Student: The target is a peroxiredoxin from Acetobacter, with this sequence: MTDPANGLAILLCDAHPDRLHAAFLLAAGALALDRPVLVFATGPATAALCRDASSVFRPEEEERLAERGVATLATLRDALVLMEAELMVCETGLRRIAREESDLLDGVKVVGIPTFLDQAQGRQIVSF

The starting binder is a nanobody: QVQLVESGGALVQPGGSLRLSCAASGFTFSENNMSWYRQAPGKEREWVAAIASKGDPTSYEDSVKGRFTISRDDARNTVYLQMNSLKPEDTAVYYCARVVTVNGVRNSYWGQGTQVTVSS

Co-folded model of the target and the binder:
Amino acid sequence: MTDPANGLAILLCDAHPDRLHAAFLLAAGALALDRPVLVFATGPATAALCRDASSVFRPEEEERLAERGVATLATLRDALVLMEAELMVCETGLRRIAREESDLLDGVKVVGIPTFLDQAQGRQIVSF
Amino acid sequence: QVQLVESGGALVQPGGSLRLSCAASGFTFSENNMSWYRQAPGKEREWVAAIASKGDPTSYEDSVKGRFTISRDDARNTVYLQMNSLKPEDTAVYYCARVVTVNGVRNSYWGQGTQVTVSS
């Protein structure tokens, strides 16, 4: 059942592990309730949507989460992809972290803010 | 045209096991991620597990991790959910799902569901 007002749009700017984890938890929760989710990453957070996200999914922190029975950032990101989140990055975000479009996960779109706003229309918008 | 037909639901005692199946047609099964959802009485439908079109990765909701296993057989256009160590809180109608998102529009396709009841 689709409710037009139940969509979620996440503006993801901060690369801090606690912020990334909270954003991914919120996205996964919305998807688990079959709500549409759009994630737009910019600035340092753009690295989280690259195939190699080790600069922001720090191995020691991932291991500590796993030891405590908490979903890792990598696990949550896999869930977002499997549950059909829409993933976007800003071109300036890529430039800021010296990465290229070819470094992104398959299916991640490079768009500008106007495209994000157009697709986020009518959704709840949350920033991290 | 998309058809998803779940089967295998039954009444089972706590600690028991059950295997659900979902026969799919009307789309290219091997190119689609597949999921299981469940709906307990009086609650919203909630995601349980997902499997990628290639069979790996898989992902599970926390309360079923380690007890449930999702798998697929592309030759038979079928997705499975093996449920072990069943608990009363697993009682729900279980739905097979195909979810696709195109240009911001999420389209969810469901089967009729199969009832799983776990009680002593």
């Amino acid at each position: 059942m689709t409710d037009p007002a139940n969509g979620l749009a996440i503006l993801l700017c901060d690369a801090h592990p606690d912020r990334l984890h909270a954003a991914f938890l919120l996205a996964a929760g919305a998807l688990a309730l079959d709500r549409p989710v759009l994630v737009f990453a910019t600035g340092p957070a753009t690295a989280a949507l690259c195939r190699d996200a080790s600069s922001v999914f720090r191995p020691e922190e991932e291991e500590r989460l796993a030891e405590r029975g908490v979903a890792t950032l990598a696990t949550l990101r896999d869930a977002l992809v499997l549950m059909e989140a829409e993933l976007m990055v800003c071109e300036t975000g890529l430039r800021r972290i010296a990465r290229e479009e070819s470094d992104l996960l398959d299916g991640v779109k490079v768009v500008g803010i106007p495209t994000f706003l157009d697709q986020a229309q009518g959704r709840q918008i949350v920033s991290f | 045209q998309v058809q998803l037909v779940e089967s295998g639901g039954a009444l089972v005692q706590p600690g028991g096991s059950l295997r659900l199946s979902c026969a799919a047609s009307g789309f290219t099964f091997s190119e689609n991620n597949m999921s299981w959802y469940r709906q307990a009485p009086g609650k919203e439908r909630e995601w349980v597990a997902a499997i990628a079109s290639k069979g790996d990765p898989t992902s599970y909701e926390d309360s079923v991790k380690g007890r449930f296993t999702i798998s697929r057989d592309d030759a038979r256009n079928t997705v499975y959910l093996q449920m072990n160590s069943l608990k009363p809180e697993d009682t729900a109608v279980y739905y097979c799902a195909r979810v696709v998102t195109v240009n911001g529009v999420r389209n969810s396709y469901w089967g009729q569901g199969t009832q799983v009841t776990v009680s002593s």

Where do they meet?

Tutor: All structures and binding effects here are computed predictions, and none is measured. Numbering runs sequentially along each chain. The target offers a hydrophobic patch of Ala32, Ala79, Leu82 and Met83, along with acidic Asp34, Glu84 and Glu86. The binder's framework Trp47 and CDR2 loop cover the patch, while its CDR3 loop meets the acids.

Student: What happens with the binder replacements p.Ile51Val and p.Asn103Thr together?

Tutor: The pair underperforms badly in silico. Binder Ile51 only grazes target Leu82, as Asn103 does Glu86 and Gln119. The variant cannot be placed reliably, so the contacts offer no explanation.

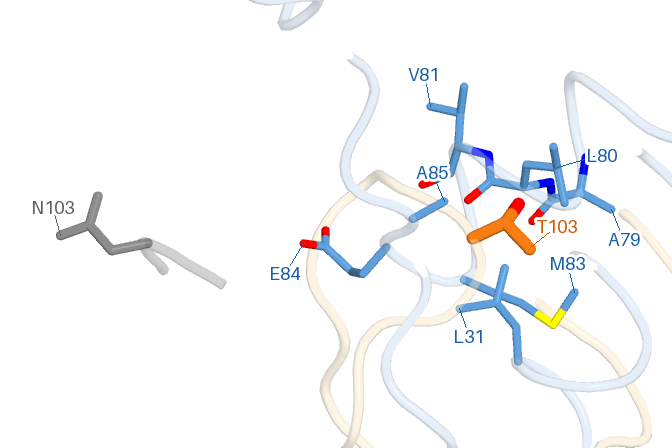
The p.Asn103Thr variant is laid onto the earlier pose near target Val81, Met83 and Glu84, with the old side chain gray, the new one orange and target residues blue. Only one of the repeated predictions is pictured each time, with dashes for its possible hydrogen bonds; only those that persist from model to model count as bonds in the text.

Student: And p.Ser108Asn?

Tutor: It is a far poorer predicted binder. Ser108 in CDR3 hydrogen-bonds to target Asp34, and with asparagine no dependable pose emerges. The longer amide may not fit where the hydroxyl does.

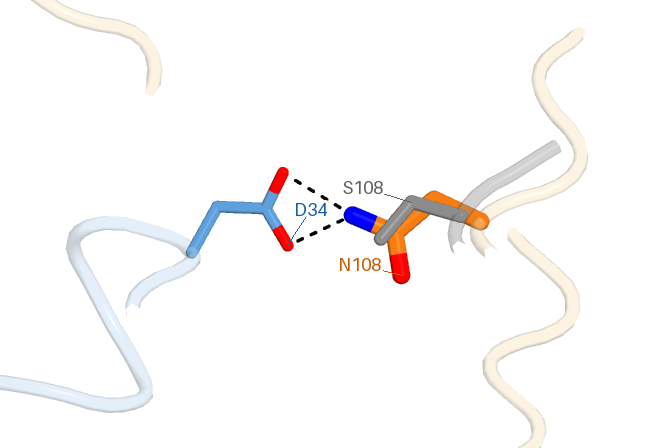
The p.Ser108Asn replacement is shown beside target Asp34.

Student: What about p.Ala50Ile with p.Ser108Tyr?

Tutor: That is computed to be strongly unfavorable. Ala50 in CDR2 rests against target Leu82, and Ser108 bonds to Asp34, whereas the variant's placement is uncertain. Both side chains grow, so either could cause crowding.

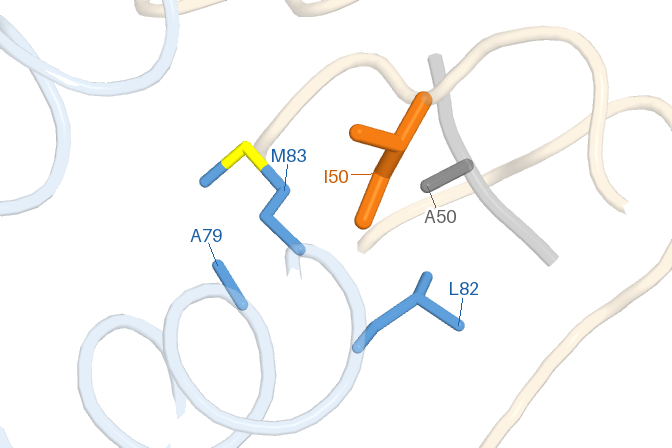
The p.Ala50Ile replacement appears with target Ala79, Leu82 and Met83.

Student: How does p.Asn33Asp with p.Asn103Leu fare?

Tutor: It underperforms severely in silico, with no trustworthy pose. Both asparagines make only faint contact, Asn33 in CDR1 with target Val81, Leu82 and Glu84. Aspartate might repel Glu84, but this step cannot separate the two replacements.

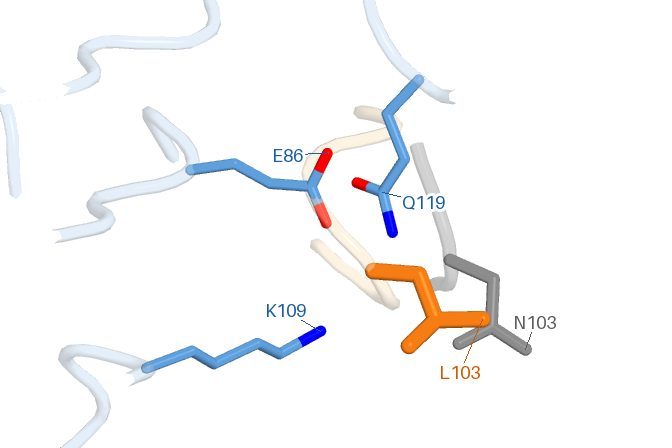
The p.Asn103Leu variant is laid onto the earlier pose, with target Glu86, Lys109 and Gln119.

Student: What does p.Pro57Leu do?

Tutor: It gives a better predicted binder than the start and becomes the best design so far. Pro57 in CDR2 contacts target Leu82; leucine keeps that contact and also reaches Asp78. Its longer, flexible side chain probably covers more of the helix.

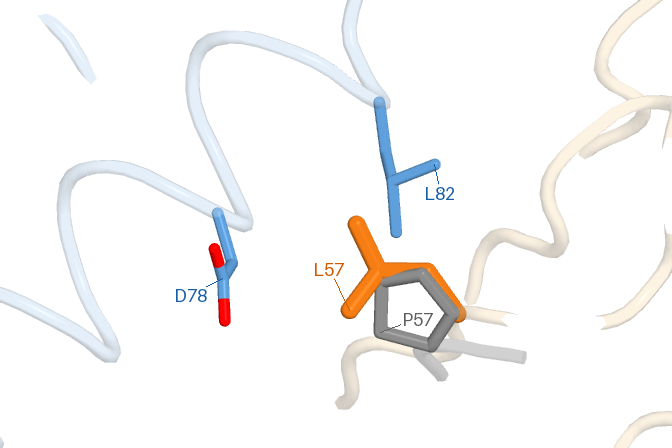
The p.Pro57Leu replacement is shown with target Asp78 and Leu82.

Student: On that design, what about p.Val102Ala?

Tutor: It is computed to be about neutral and is not kept. Neither side chain at this CDR3 position holds a contact with the target. Binder Arg106 gains a backbone hydrogen bond to target Thr2, without evident benefit.

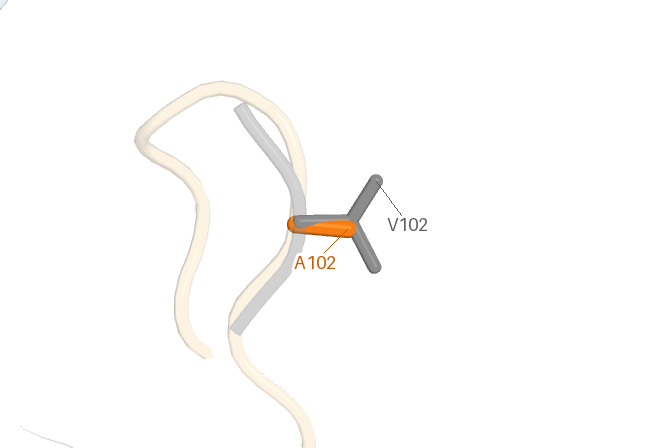
The p.Val102Ala replacement has no target residue close enough to draw.

Student: And p.Ser108Thr?

Tutor: It outperforms the best design so far in silico and is carried forward. Threonine preserves the hydrogen bond to target Asp34 and adds packing against it. This position seems to suit a small hydroxyl side chain, with room for an extra methyl group.

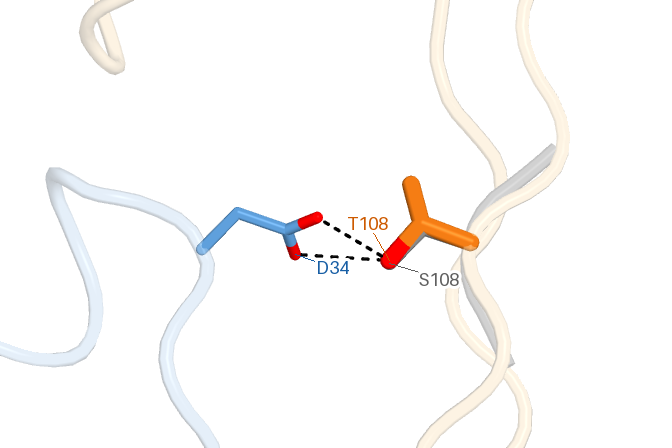
The p.Ser108Thr replacement appears beside target Asp34.

Student: What comes of p.Val99Ile?

Tutor: It performs about equally in silico, so valine stays. Either residue at this CDR3 position lies against target Glu84, and the extra carbon finds no new partner.

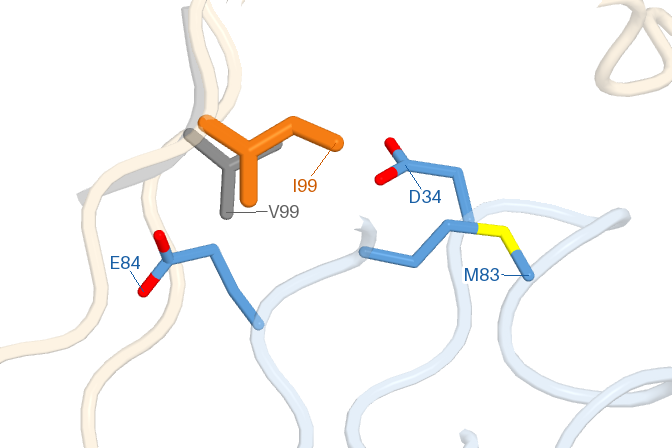
The p.Val99Ile replacement is shown with target Asp34, Met83 and Glu84.

Student: How about p.Ser59Thr?

Tutor: It is a poorer predicted binder. Ser59 in CDR2 sits against target Ala79, and threonine touches Leu82 as well. The contacts do not explain the decline, but they show that touching more of the target need not help.

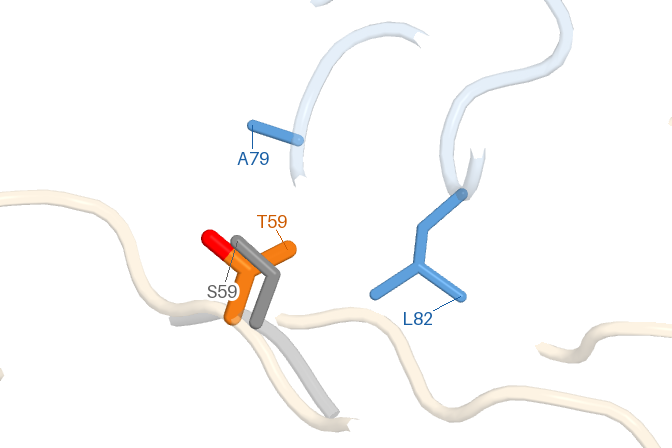
The p.Ser59Thr replacement appears with target Ala79 and Leu82.

Student: What about p.Thr58Phe with p.Asn107Ala?

Tutor: Together they are computed to be highly unfavorable. Before and after, position 58 in CDR2 merely brushes target Leu82, and position 107 in CDR3 brushes Met1. Elsewhere, framework Tyr37 loses its hydrogen bond to the backbone of target Leu31. That suggests an indirect shift, which either replacement could cause.

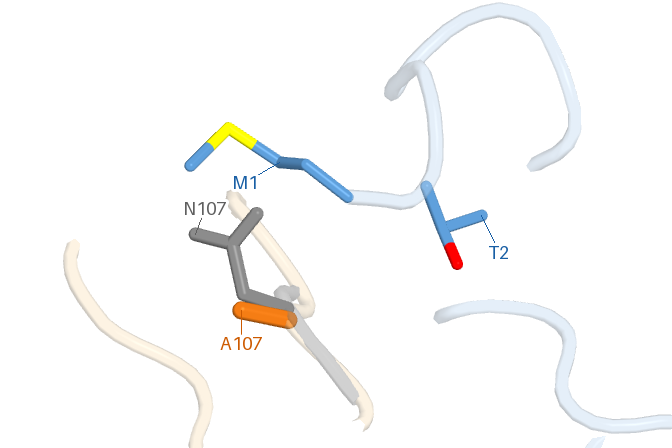
The p.Asn107Ala replacement is shown with target Met1 and Thr2.

Student: And p.Leu57Phe?

Tutor: It underperforms in silico. Phenylalanine retains the contact with target Leu82 but loses Asp78. A rigid, flat ring may follow this helix less well than leucine does.

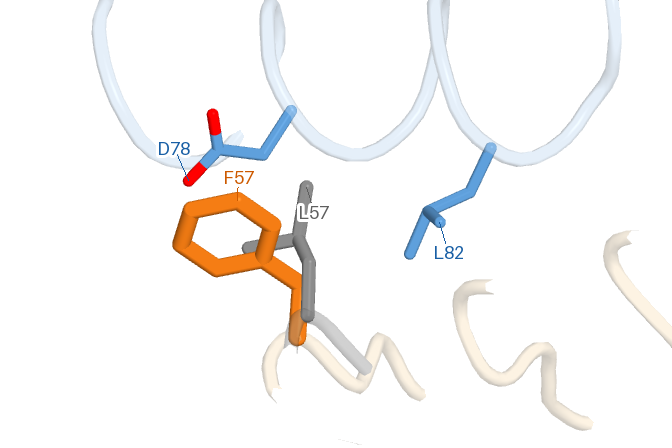
The p.Leu57Phe replacement appears with target Asp78 and Leu82.

Student: What happens with p.Leu57Tyr plus p.Asn103Gly?

Tutor: The result is a much poorer predicted binder. Tyrosine likewise keeps target Leu82 and loses Asp78, while glycine gives up a faint contact with target Gln119 and may loosen CDR3. Their separate contributions are unknown.

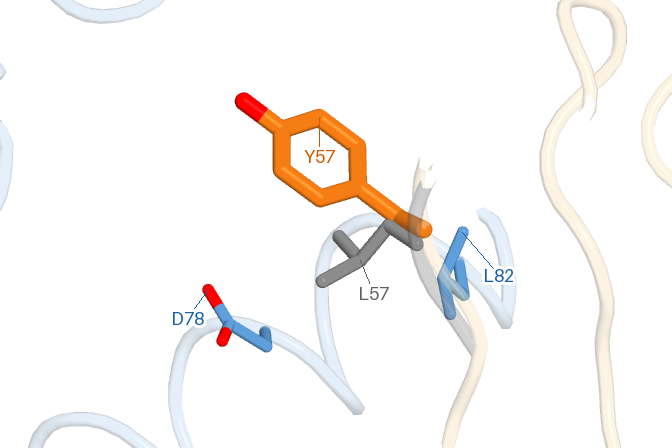
The p.Leu57Tyr replacement is shown with target Asp78 and Leu82.

Student: What does p.Asn103Leu do alone?

Tutor: It is computed to be very unfavorable. Both side chains only skim target Gln119, so the contacts leave this unexplained. Asparagine may support the shape of CDR3, which would fit the losses in every step that replaces it.

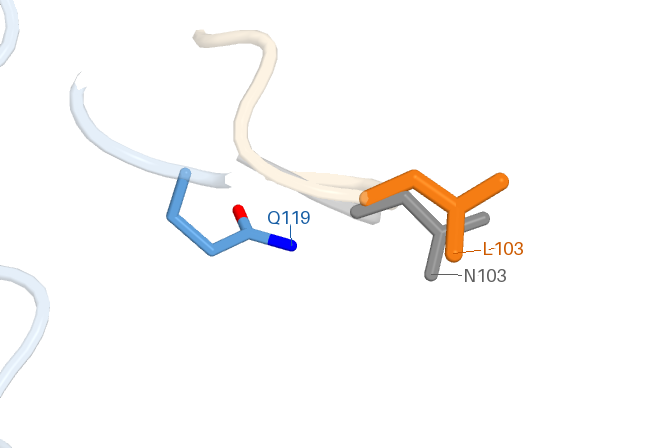
The p.Asn103Leu replacement appears beside target Gln119.

Student: And p.Asn33Trp?

Tutor: It underperforms by a wide margin in silico. In the best design so far, Asn33 hydrogen-bonds to target Glu84; the tryptophan variant finds no convincing placement. The bulky ring probably cannot stand in for that compact polar contact.

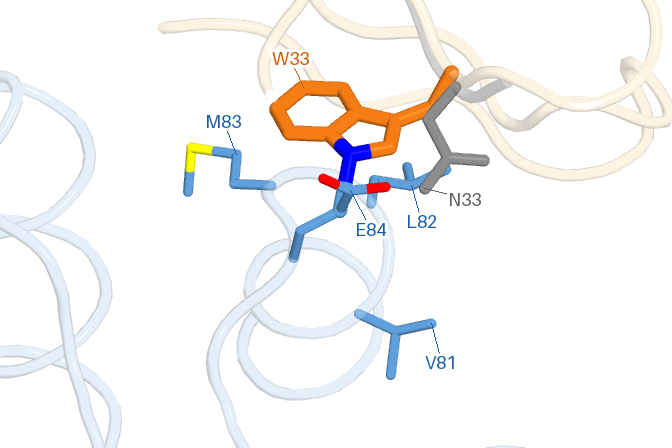
The p.Asn33Trp replacement is shown with target Val81, Leu82, Met83 and Glu84.

Student: How does p.Ser59Lys fare?

Tutor: It makes a far poorer predicted binder. Serine's contact with target Ala79 gives way to lysine contacts with Leu31 and Met83 and a salt bridge to Asp34. These come with a different pose, so the salt bridge is no addition to the existing interface. Given the threonine result, the original pose may have little room here.

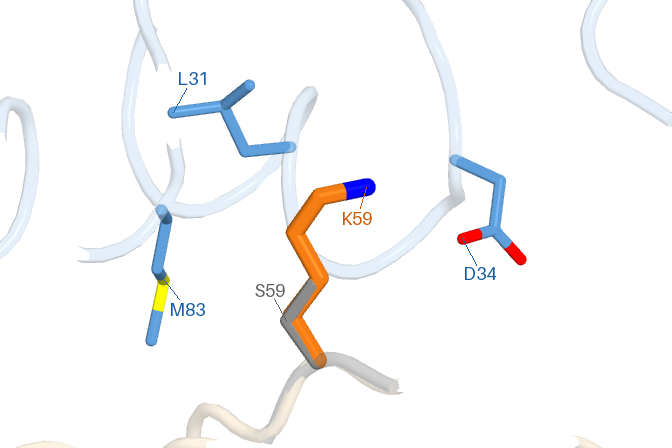
The p.Ser59Lys replacement appears with target Leu31, Asp34 and Met83, with the old binder laid onto the new pose.

Student: What about p.Val99Ile together with p.Thr101Ser?

Tutor: The pair is computed to be favorable, and both are kept. Ile99 lies against target Glu84 as valine does. In the preceding design, Thr101 in CDR3 contacts target Glu86; serine keeps that, touches Glu84 and hydrogen-bonds to its backbone, a bond Thr101 makes in the starting design. Binder Asn103 also gains a backbone hydrogen bond to Glu86. Since p.Val99Ile alone is neutral, serine probably drives the gain, perhaps by letting the loop settle closer, though it may need isoleucine alongside.

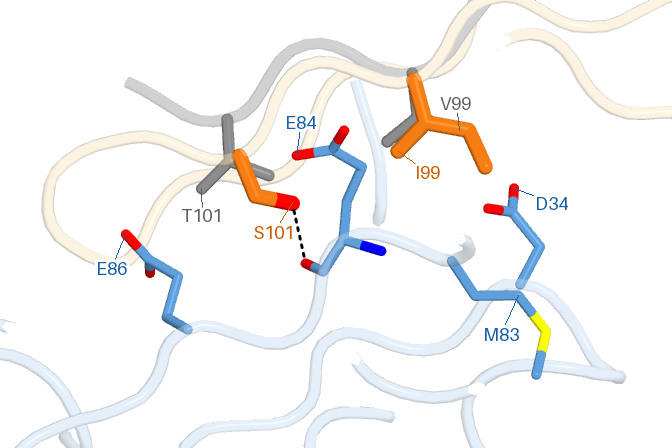
The p.Thr101Ser and p.Val99Ile replacements are shown with target Asp34, Met83, Glu84 and Glu86.

Student: And p.Ile99Arg?

Tutor: It underperforms heavily in silico. Arginine contacts target Met83 instead of Glu84. Binder Ser101 loses its bond to the Glu84 backbone and its contact with Glu86, and binder Tyr37 loses contact with target Asp34. Despite the nearby acids, arginine forms no salt bridge, and its length probably disturbs its neighbors.

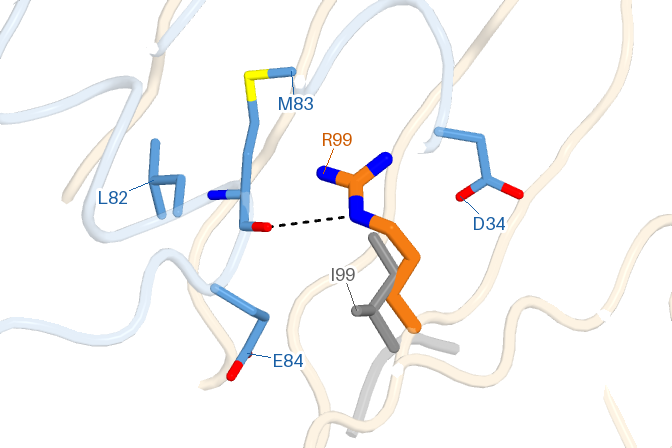
The p.Ile99Arg replacement appears with target Asp34, Leu82, Met83 and Glu84.

Student: Which design is best overall?

Tutor: The one carrying p.Pro57Leu, p.Val99Ile, p.Thr101Ser and p.Ser108Thr. It is a far better predicted binder than the start, with a confidently modelled interface. Its sequence is: QVQLVESGGALVQPGGSLRLSCAASGFTFSENNMSWYRQAPGKEREWVAAIASKGDLTSYEDSVKGRFTISRDDARNTVYLQMNSLKPEDTAVYYCARIVSVNGVRNTYWGQGTQVTVSS

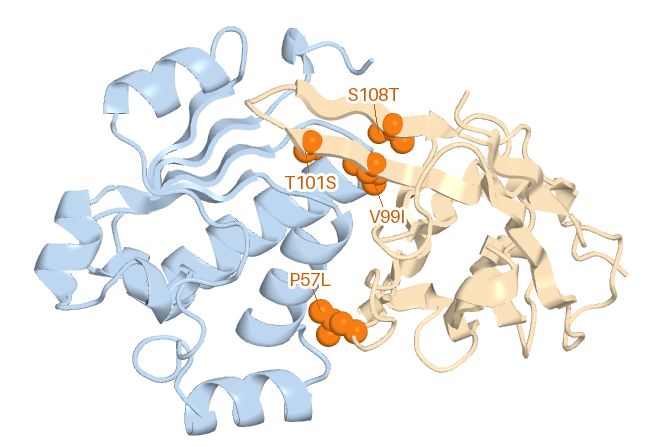
The whole final complex has the target pale blue and the binder pale orange, with side chains that differ from the start as orange spheres.

Student: What does this target want from a binder?

Tutor: At the hydrophobic patch, the predictions favor a close fit. Binder Trp47 covers target Ala32 and Met83, Ala50 meets Leu82, and a small Ser59 meets Ala79. An aliphatic leucine at 57 spans target Asp78 and Leu82.

Around the acids, they favor mostly compact hydrogen-bonding residues. Target Asp34 takes a hydrogen bond from binder Thr108, a salt bridge from Arg106, and packing from Tyr37 and Trp110. Target Glu84 bonds to binder Asn33 and Ser101, with a branched aliphatic residue at 99 beside it. The backbones of binder Asn103 and Gly104 bond to target Glu86, with Gly104 also reaching Arg123. Binder positions 37, 47, 104, 106 and 110 are never varied, so their importance is inferred from contacts alone.

The predictions argue against aromatic rings at 57, enlarging Ser59, tryptophan at 33, asparagine at 108 and replacing Asn103. They also disfavor long, positively charged side chains at 59 or 99, however inviting the target's acids look.